User: The target is a four helix bundle protein from Candidatus Levybacteria.

Target sequence: MSIEVSHYIERRIINLLLFAMELKKEVPLTNVNFVLINQITRTIKSLEQIYKKAREKREGEEGTMEDVRKEAQDTRYWVRILKETNNSRFYKLIDELEDESEELIRIFSRIISMN

Starting antibody Fv, each chain numbered sequentially: VH: EVQLQQSGAELVKPGASVKLSCTASGFKFTDSSMHWVKQRPEQGLEWIGRIKPQGGRTKYDPKFQGKATITADTSSNTAYLQLSSLTSEDTAVYYCARNPNLDYWGQGTTLTVSS VL: DIVLTQSQKFMSTSVGDRVSVTCKASQNILDFVAWYQQKPGQSPKALIYSASNRYSGVPDRFTGSGSGTDFTLTISNVQSEDLAEYFCQQYLDYPYTFGGGTKLEIK

Folding the sequences together gives this model.
């Protein structure tokens, strides 16, 4: 994978994280929302870290594109739960987060199948 | 068999609104994304946006933000494209297509905006 | 926006020939490219996805190749029914975009 593509994908992951942090300001401050958004943020931070390792993977090292996809799938899982526990007036913001997580899953799935 | 059946041709006046439909069969509508594409003579193909019927999540090309509204009805397996404040620039053939790789296309709906 | 450029607007060929339609992306798009055939008066028909994967029912004389920024649709043993306009499309990132099209004429 080229350096250009690697940086492009990393920017999408970082933008997803920033959007999740912005969402924290927009949804009601309930205990449920606090827990769910912290989980979402944690999985995206992990996604970014695992992605950087998978890109720089040397023979015998940890971190695979399957692990990266798994973290993106976990992000989507928590986002779907956040949607189920919130009023529809917040769905536009939550939907943006779910959509980008699904886009990243699609991209990682294709990268995995190429190898 | 996968089919996308679009509504019939429309002749409308400038300033009006129109709602075009695309009815799907032969696949699970809620597992898909439904896309709308504009084609003008000599101007090629323009992606308008898409909806993921599960959850009603939309994404638009910024050029069509405010012009186009995409909705879906999962009970009838139908996606809709509403175009508002019509002008002569909206005269085109409009296609629906399935999924990001646009693997199946409807037959197209001709919209004519005539003063 | 990711711009797709099909540098040849028109191409002319003869039955039995090999022709290649090119598509260049303004940035690396991996292999998130699809190709479509649109015959006169018809809707587009999907030929290729993921740059090189042919859909069921598409003749094997249609071959997609490339990755990154440079993509090619090759039609071997061209037939008279291949008279159409051919479009590339990227689906890596929003907004999705199309090439300007290449009209193939059969002599």
């Amino acid at each position: 994978m080229s350096i250009e593509v690697s940086h492009y994908i990393e920017r999408r992951i970082i933008n997803l994280l920033l959007f999740a942090m912005e969402l924290k300001k927009e949804v009601p401050l309930t205990n449920v929302n606090f827990v769910l958004i912290n989980q979402i943020t944690r999985t995206i931070k992990s996604l970014e870290q695992i992605y950087k390792k998978a890109r720089e993977k040397r023979e015998g090292e940890e971190g695979t594109m399957e692990d990266v996809r798994k973290e993106a799938q976990d992000t989507r899982y928590w986002v779907r739960i956040l949607k189920e526990t919130n009023n529809s007036r917040f769905y536009k913001l939550i939907d943006e987060l779910e959509d980008e997580s699904e886009e990243l899953i699609r991209i990682f799935s294709r990268i995995i199948s190429m190898n | 068999e996968v089919q996308l059946q679009q509504s019939g041709a429309e002749l409308v006046k400038p300033g009006a609104s129109v709602k075009l439909s695309c009815t799907a069969s032969g696949f699970k509508f809620t597992d898909s994304s439904m896309h709308w594409v504009k084609q003008r003579p000599e101007q090629g193909l323009e992606w308008i946006g898409r909806i993921k019927p599960q959850g009603g999540r939309t994404k638009y090309d910024p050029k069509f933000q405010g012009k186009a509204t995409i909705t879906a009805d999962t009970s009838s397996n139908t996606a809709y494209l509403q175009l508002s404040s019509l002008t002569s620039e909206d005269t085109a053939v409009y296609y629906c297509a399935r999924n990001p790789n646009l693997d199946y296309w409807g037959q197209g709906t001709t919209l004519t905006v005539s003063s | 926006d990711i711009v797709l450029t099909q540098s040849q607007k028109f191409m002319s060929t003869s039955v039995g020939d090999r022709v290649s339609v090119t598509c260049k992306a303004s940035q690396n798009i991996l292999d998130f490219v699809a190709w479509y055939q649109q015959k006169p008066g018809q809707s587009p028909k999907a030929l290729i996805y993921s740059a090189s994967n042919r859909y069921s029912g598409v003749p094997d004389r249609f071959t997609g190749s490339g990755s990154g920024t440079d993509f090619t649709l090759t039609i071997s043993n061209v037939q008279s029914e291949d008279l159409a306009e051919y479009f590339c499309q990227q689906y890596l990132d929003y907004p999705y975009t199309f090439g300007g099209g290449t009209k193939l004429e059969i002599k």

Expert: All structures and binding effects here are computed predictions, not measurements.

User: What happens with light Y91S and Y96F together?

Expert: This mutant is expected to be a stronger binder and becomes the baseline. In CDR-L3, Ser91 keeps the backbone hydrogen bond that Tyr91 makes to target Arg106, an interaction that needs no particular side chain. Phe96 lacks the hydroxyl of Tyr96 and trades a hydrogen bond to Arg106 for a glancing contact. These contacts do not explain the gain, and the pair alone cannot show which substitution is responsible.

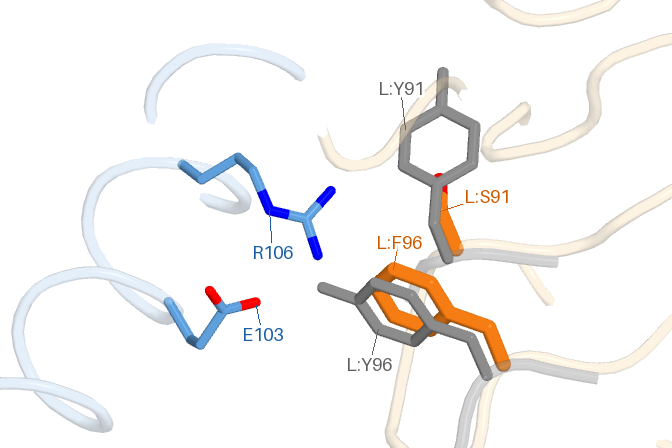
Light Y91S and Y96F beside target Glu103 and Arg106, with old side chains in gray, new ones in orange and target residues in blue. The close-ups each come from a single predicted structure, whose polar contacts are dashed; the text goes by what most predictions agree on, which may be fewer bonds.

User: What about light S50N?

Expert: The prediction is a stronger binder, so Asn50 joins the baseline. Ser50 in CDR-L2 only grazes target Arg110, whereas the longer asparagine packs against it, probably filling space while keeping a polar group near the charge.

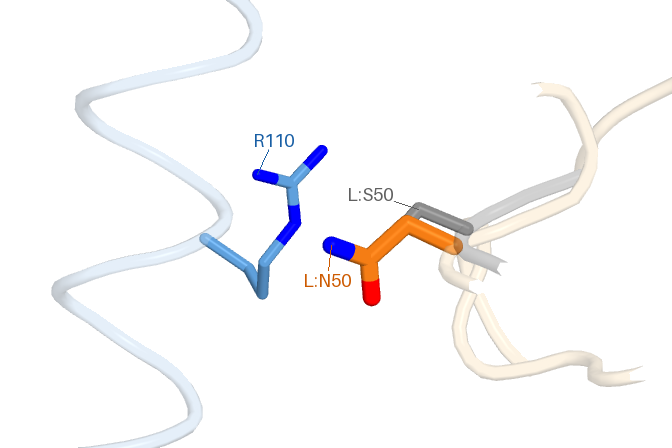
Light S50N beside target Arg110.

User: And light S91Q with L92N?

Expert: A much weaker binder is expected, and the baseline stays. Before the substitutions, light Ser91 and Leu92 make backbone hydrogen bonds to target Arg106 and Arg12, and Leu92 lies against target Tyr8 and Ile107. The mutant cannot be placed reliably, so its contacts are unknown. Polar asparagine may suit that hydrophobic patch poorly, but Gln91 could also contribute.

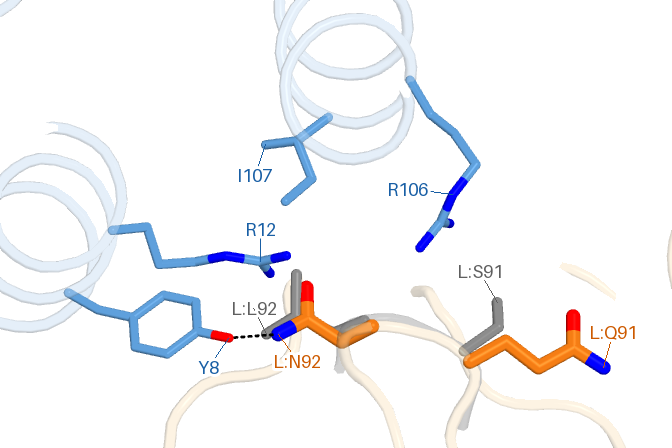
Light S91Q and L92N with target Tyr8, Arg12, Arg106 and Ile107.

User: How does heavy K52E with light N50F fare?

Expert: It is expected to be a weaker binder and is dropped. Heavy Lys52 in CDR-H2 forms salt bridges with target Glu102 and Glu103, while Glu52 puts a negative charge beside Glu102. Heavy Arg57 also loses its packing against target Asp99. Light Phe50 rests on target Arg110, as asparagine does. Repulsion is the likelier cause, though neither substitution is tested alone.

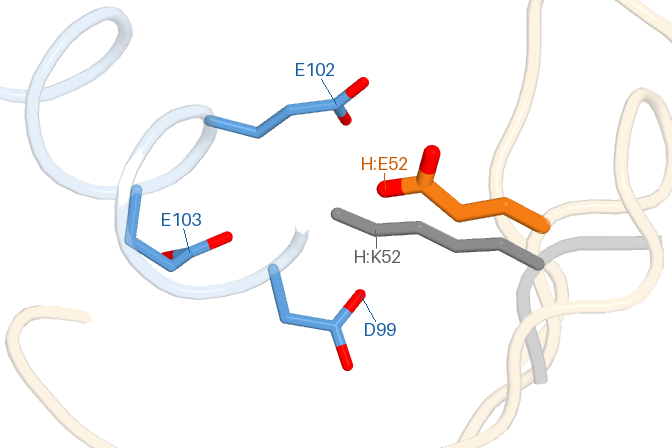
Heavy K52E with target Asp99, Glu102 and Glu103.

User: What do light F32W and N50S do?

Expert: They give what is expected to be a far weaker binder, and neither is kept. In the baseline, Phe32 in CDR-L1 sits against target Arg106, Ile107 and Arg110, with light Asn50 also on Arg110. No dependable binding arrangement emerges for the mutant. Restoring Ser50 undoes an earlier gain, but the size of the loss suggests that the bulkier tryptophan also fits badly.

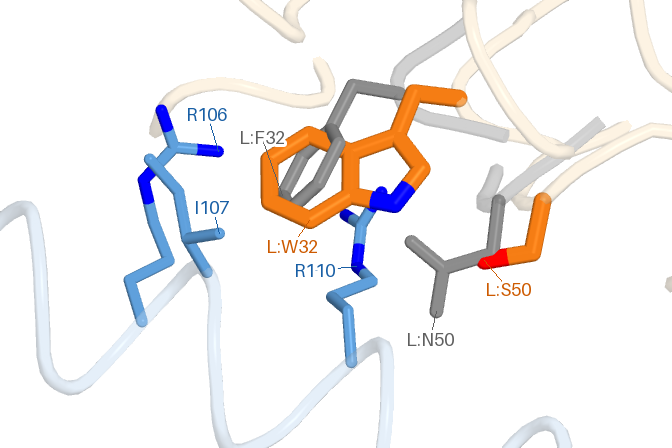
Light F32W and N50S with target Arg106, Ile107 and Arg110.

User: What about heavy P100D?

Expert: Predicted binding is about the same, so Pro100 stays. This CDR-H3 proline packs against target Arg106. Aspartate keeps that contact and adds a salt bridge, but also sits near the negative target Glu103. Attraction and repulsion may cancel.

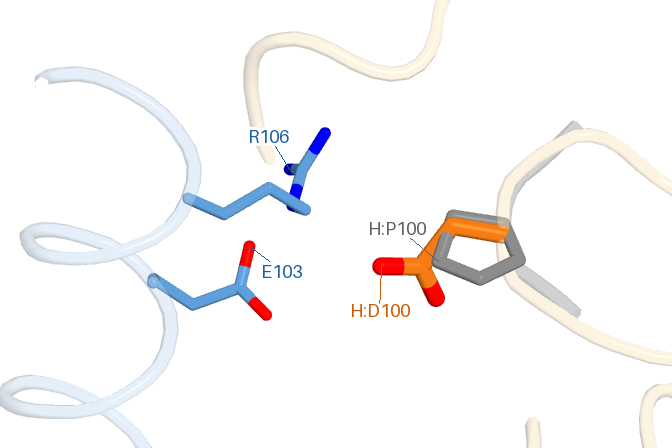
Heavy P100D with target Glu103 and Arg106.

User: And light F96W?

Expert: It is expected to be a comparable binder, and Phe96 remains. Phenylalanine only brushes target Arg106, and tryptophan makes no consistent target contact. Heavy Lys52 loses its salt bridge to target Glu103 and heavy Pro100 its packing on Arg106, apparently at little cost.

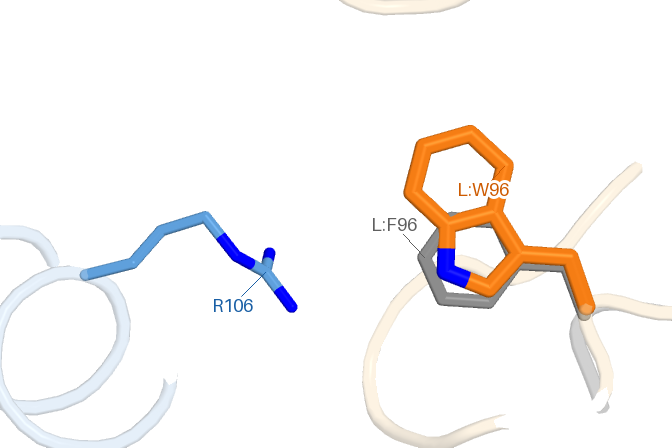
Light F96W near target Arg106.

User: How does light F32E do?

Expert: This one is expected to be a much weaker binder, so Phe32 is retained. Glutamate forms a salt bridge with target Arg106 and still touches Arg110, but gives up the ring's contact with Ile107. Heavy Pro100 comes away from Arg106, while light Leu30 picks up target Met114. A charge pair seems a poor replacement for an aromatic ring lying against isoleucine and the arginine side chains.

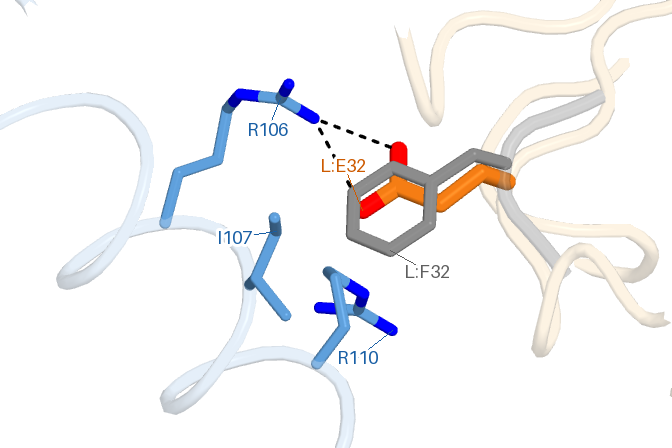
Light F32E with target Arg106, Ile107 and Arg110.

User: What happens with light Y94H?

Expert: Little change in binding is expected, and the baseline keeps Tyr94. Histidine at this CDR-L3 position still packs against target Glu103 but loses tyrosine's hydrogen bond to it. The salt bridge from heavy Lys52 to Glu103 also goes. Ring packing may be enough here.

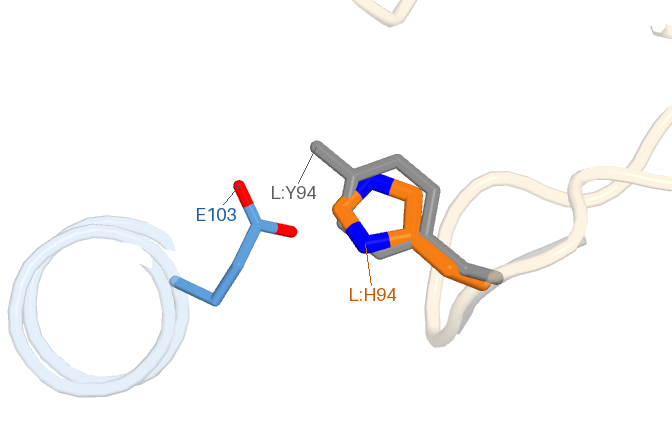
Light Y94H beside target Glu103.

User: And heavy G55D with light D93F?

Expert: The pair is expected to make a far weaker binder and is set aside. Heavy Gly55 in CDR-H2 hardly reaches target Lys83 and Asp95; aspartate pairs with Lys83 but sits near the acidic Asp95 and Glu98. Light Phe93 keeps Asp93's packing on target Tyr8 but loses its hydrogen bond to Tyr8 and its salt bridge to Arg12. Light Leu92's backbone bond to Arg12 disappears too. Either substitution could be costly.

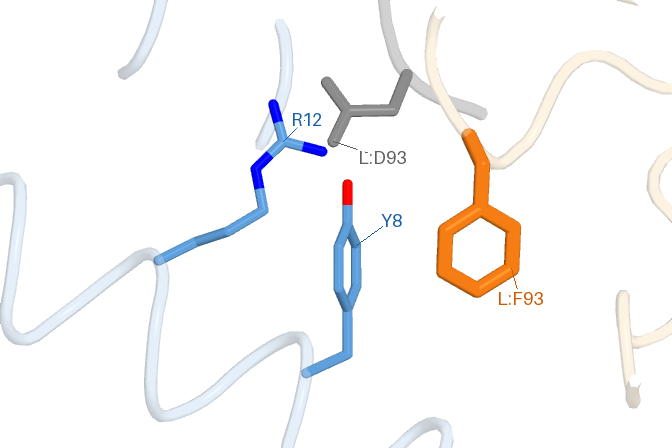
Light D93F with target Tyr8 and Arg12.

User: What about light D31R with Y94H?

Expert: The expectation is a much weaker binder, leaving the baseline as it is. In CDR-L1, Arg31 still touches target Met114 and hydrogen bonds to its backbone, but Asp31's salt bridge to target Arg110 is gone. Light His94 again packs on target Glu103. New contacts, including heavy Arg50 with Glu103 and heavy Asn101 with Arg110, do not compensate. Since Y94H alone changes little, D31R is the probable cause.

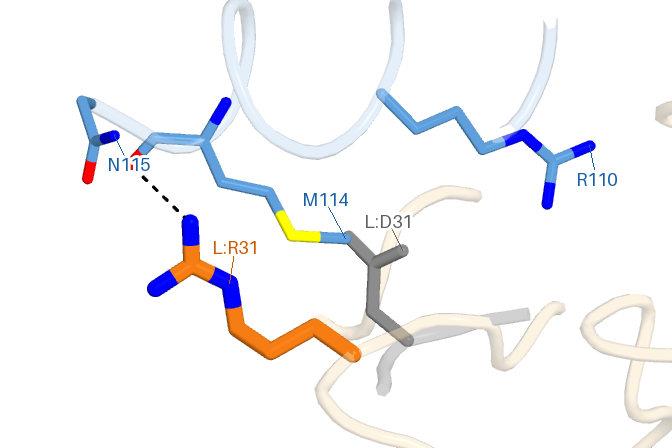
Light D31R with target Arg110, Met114 and Asn115.

User: And light D31Y?

Expert: It is also expected to be a far weaker binder, so Asp31 stays. Tyrosine packs against target Ile111 and Met114 but cannot form the salt bridge to Arg110. Contacts shift elsewhere: light Ser91 gains a hydrogen bond to Arg110, while light Leu92 loses its bond to target Arg12. Since tyrosine is uncharged, the loss of the negative charge is the simplest explanation for both results at position 31.

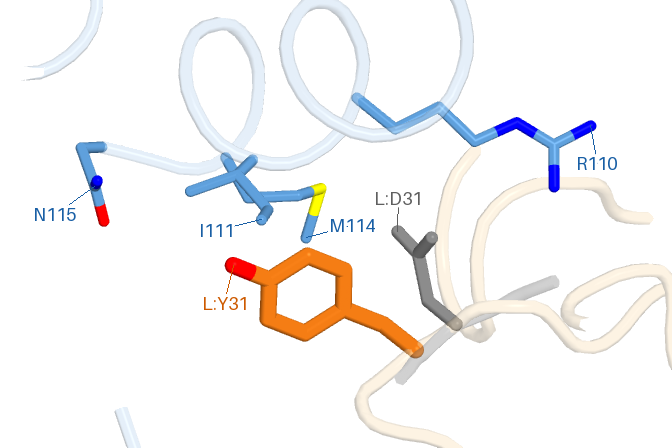
Light D31Y with target Arg110, Ile111, Met114 and Asn115.

User: What does light S91Y do?

Expert: A similar binder is expected, and Ser91 is kept. The original tyrosine makes the same backbone hydrogen bond to target Arg106, and light Leu92 adds one too. This tolerance suggests that Y96F accounts for the first mutant's gain, although the baseline now also carries light Asn50.

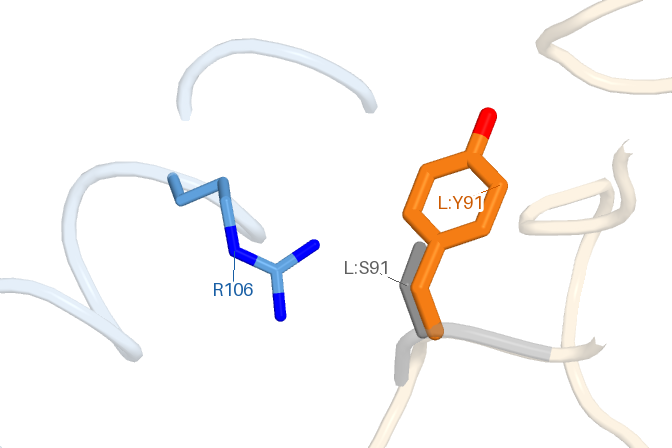
Light S91Y beside target Arg106.

User: How about heavy R57H?

Expert: Predicted binding holds level, so Arg57 remains. In CDR-H2, arginine forms salt bridges with target Glu98, Asp99 and Glu102. Histidine loses these but packs against target Asp95, Glu96 and Asp99. Heavy Lys59 gains a salt bridge to Glu96, while heavy Lys52 lets go of target Glu103 and heavy Pro100 of target Arg106. The new contacts may offset the losses, or exposed salt bridges here may contribute little.

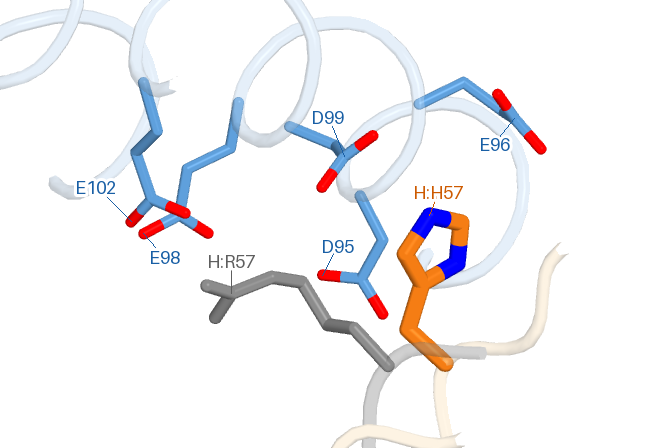
Heavy R57H with target Asp95, Glu96, Glu98, Asp99 and Glu102.

User: And light L92F?

Expert: This mutant is expected to be a stronger binder and becomes the baseline. Phenylalanine preserves leucine's packing on target Tyr8 and Ile107 and its backbone hydrogen bond to Arg12, and it also reaches Val5. Light Gln27 now touches Tyr8 as well. The larger ring probably covers this hydrophobic patch more fully.

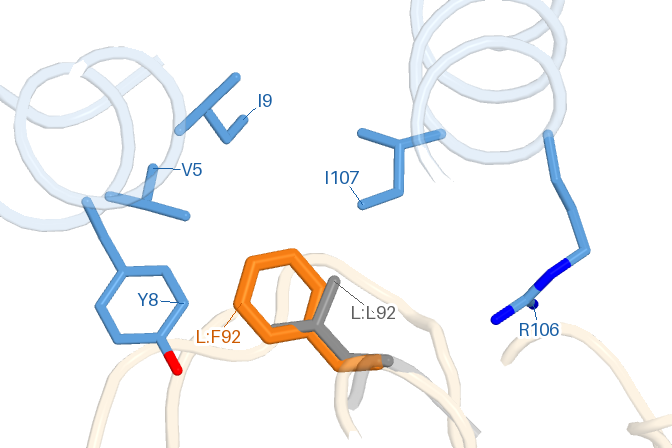
Light L92F with target Val5, Tyr8, Ile9, Arg106 and Ile107.

User: Which design is best overall, and what does this target want from a binder?

Expert: The best carries light S50N, Y91S, L92F and Y96F, with the heavy chain unchanged. It is expected to be a much stronger binder than the start, and its interface is modelled with confidence.

Final sequence: VH: EVQLQQSGAELVKPGASVKLSCTASGFKFTDSSMHWVKQRPEQGLEWIGRIKPQGGRTKYDPKFQGKATITADTSSNTAYLQLSSLTSEDTAVYYCARNPNLDYWGQGTTLTVSS VL: DIVLTQSQKFMSTSVGDRVSVTCKASQNILDFVAWYQQKPGQSPKALIYNASNRYSGVPDRFTGSGSGTDFTLTISNVQSEDLAEYFCQQSFDYPFTFGGGTKLEIK

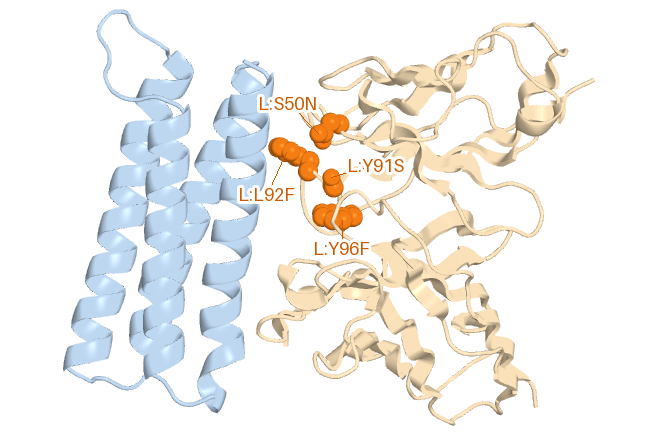
The final complex, with the target in pale blue, the binder in pale orange and side chains that differ from the start as orange spheres.

The predictions favor hydrophobic packing flanked by matched charges. Phenylalanine suits light 92, against target Val5, Tyr8 and Ile107, and light 32, against target Arg106, Ile107 and Arg110. Target Arg110 is best served by light Asp31, with light Asn50 alongside. Light Asp93 pairs with target Arg12, and heavy Arg50, Lys52 and Arg57 face the acidic stretch from target Glu98 to Glu103. Light 96 appears to prefer a ring without tyrosine's hydroxyl, while light 91 and 94 and heavy 57 and 100 each tolerate an alternative.

The predictions argue most clearly against removing the negative charge at light 31 or putting glutamate at light 32. With less certainty, because these appear only in paired substitutions, they also disfavor tryptophan at light 32, asparagine at light 92, phenylalanine at light 93, and acidic residues at heavy 52 or 55.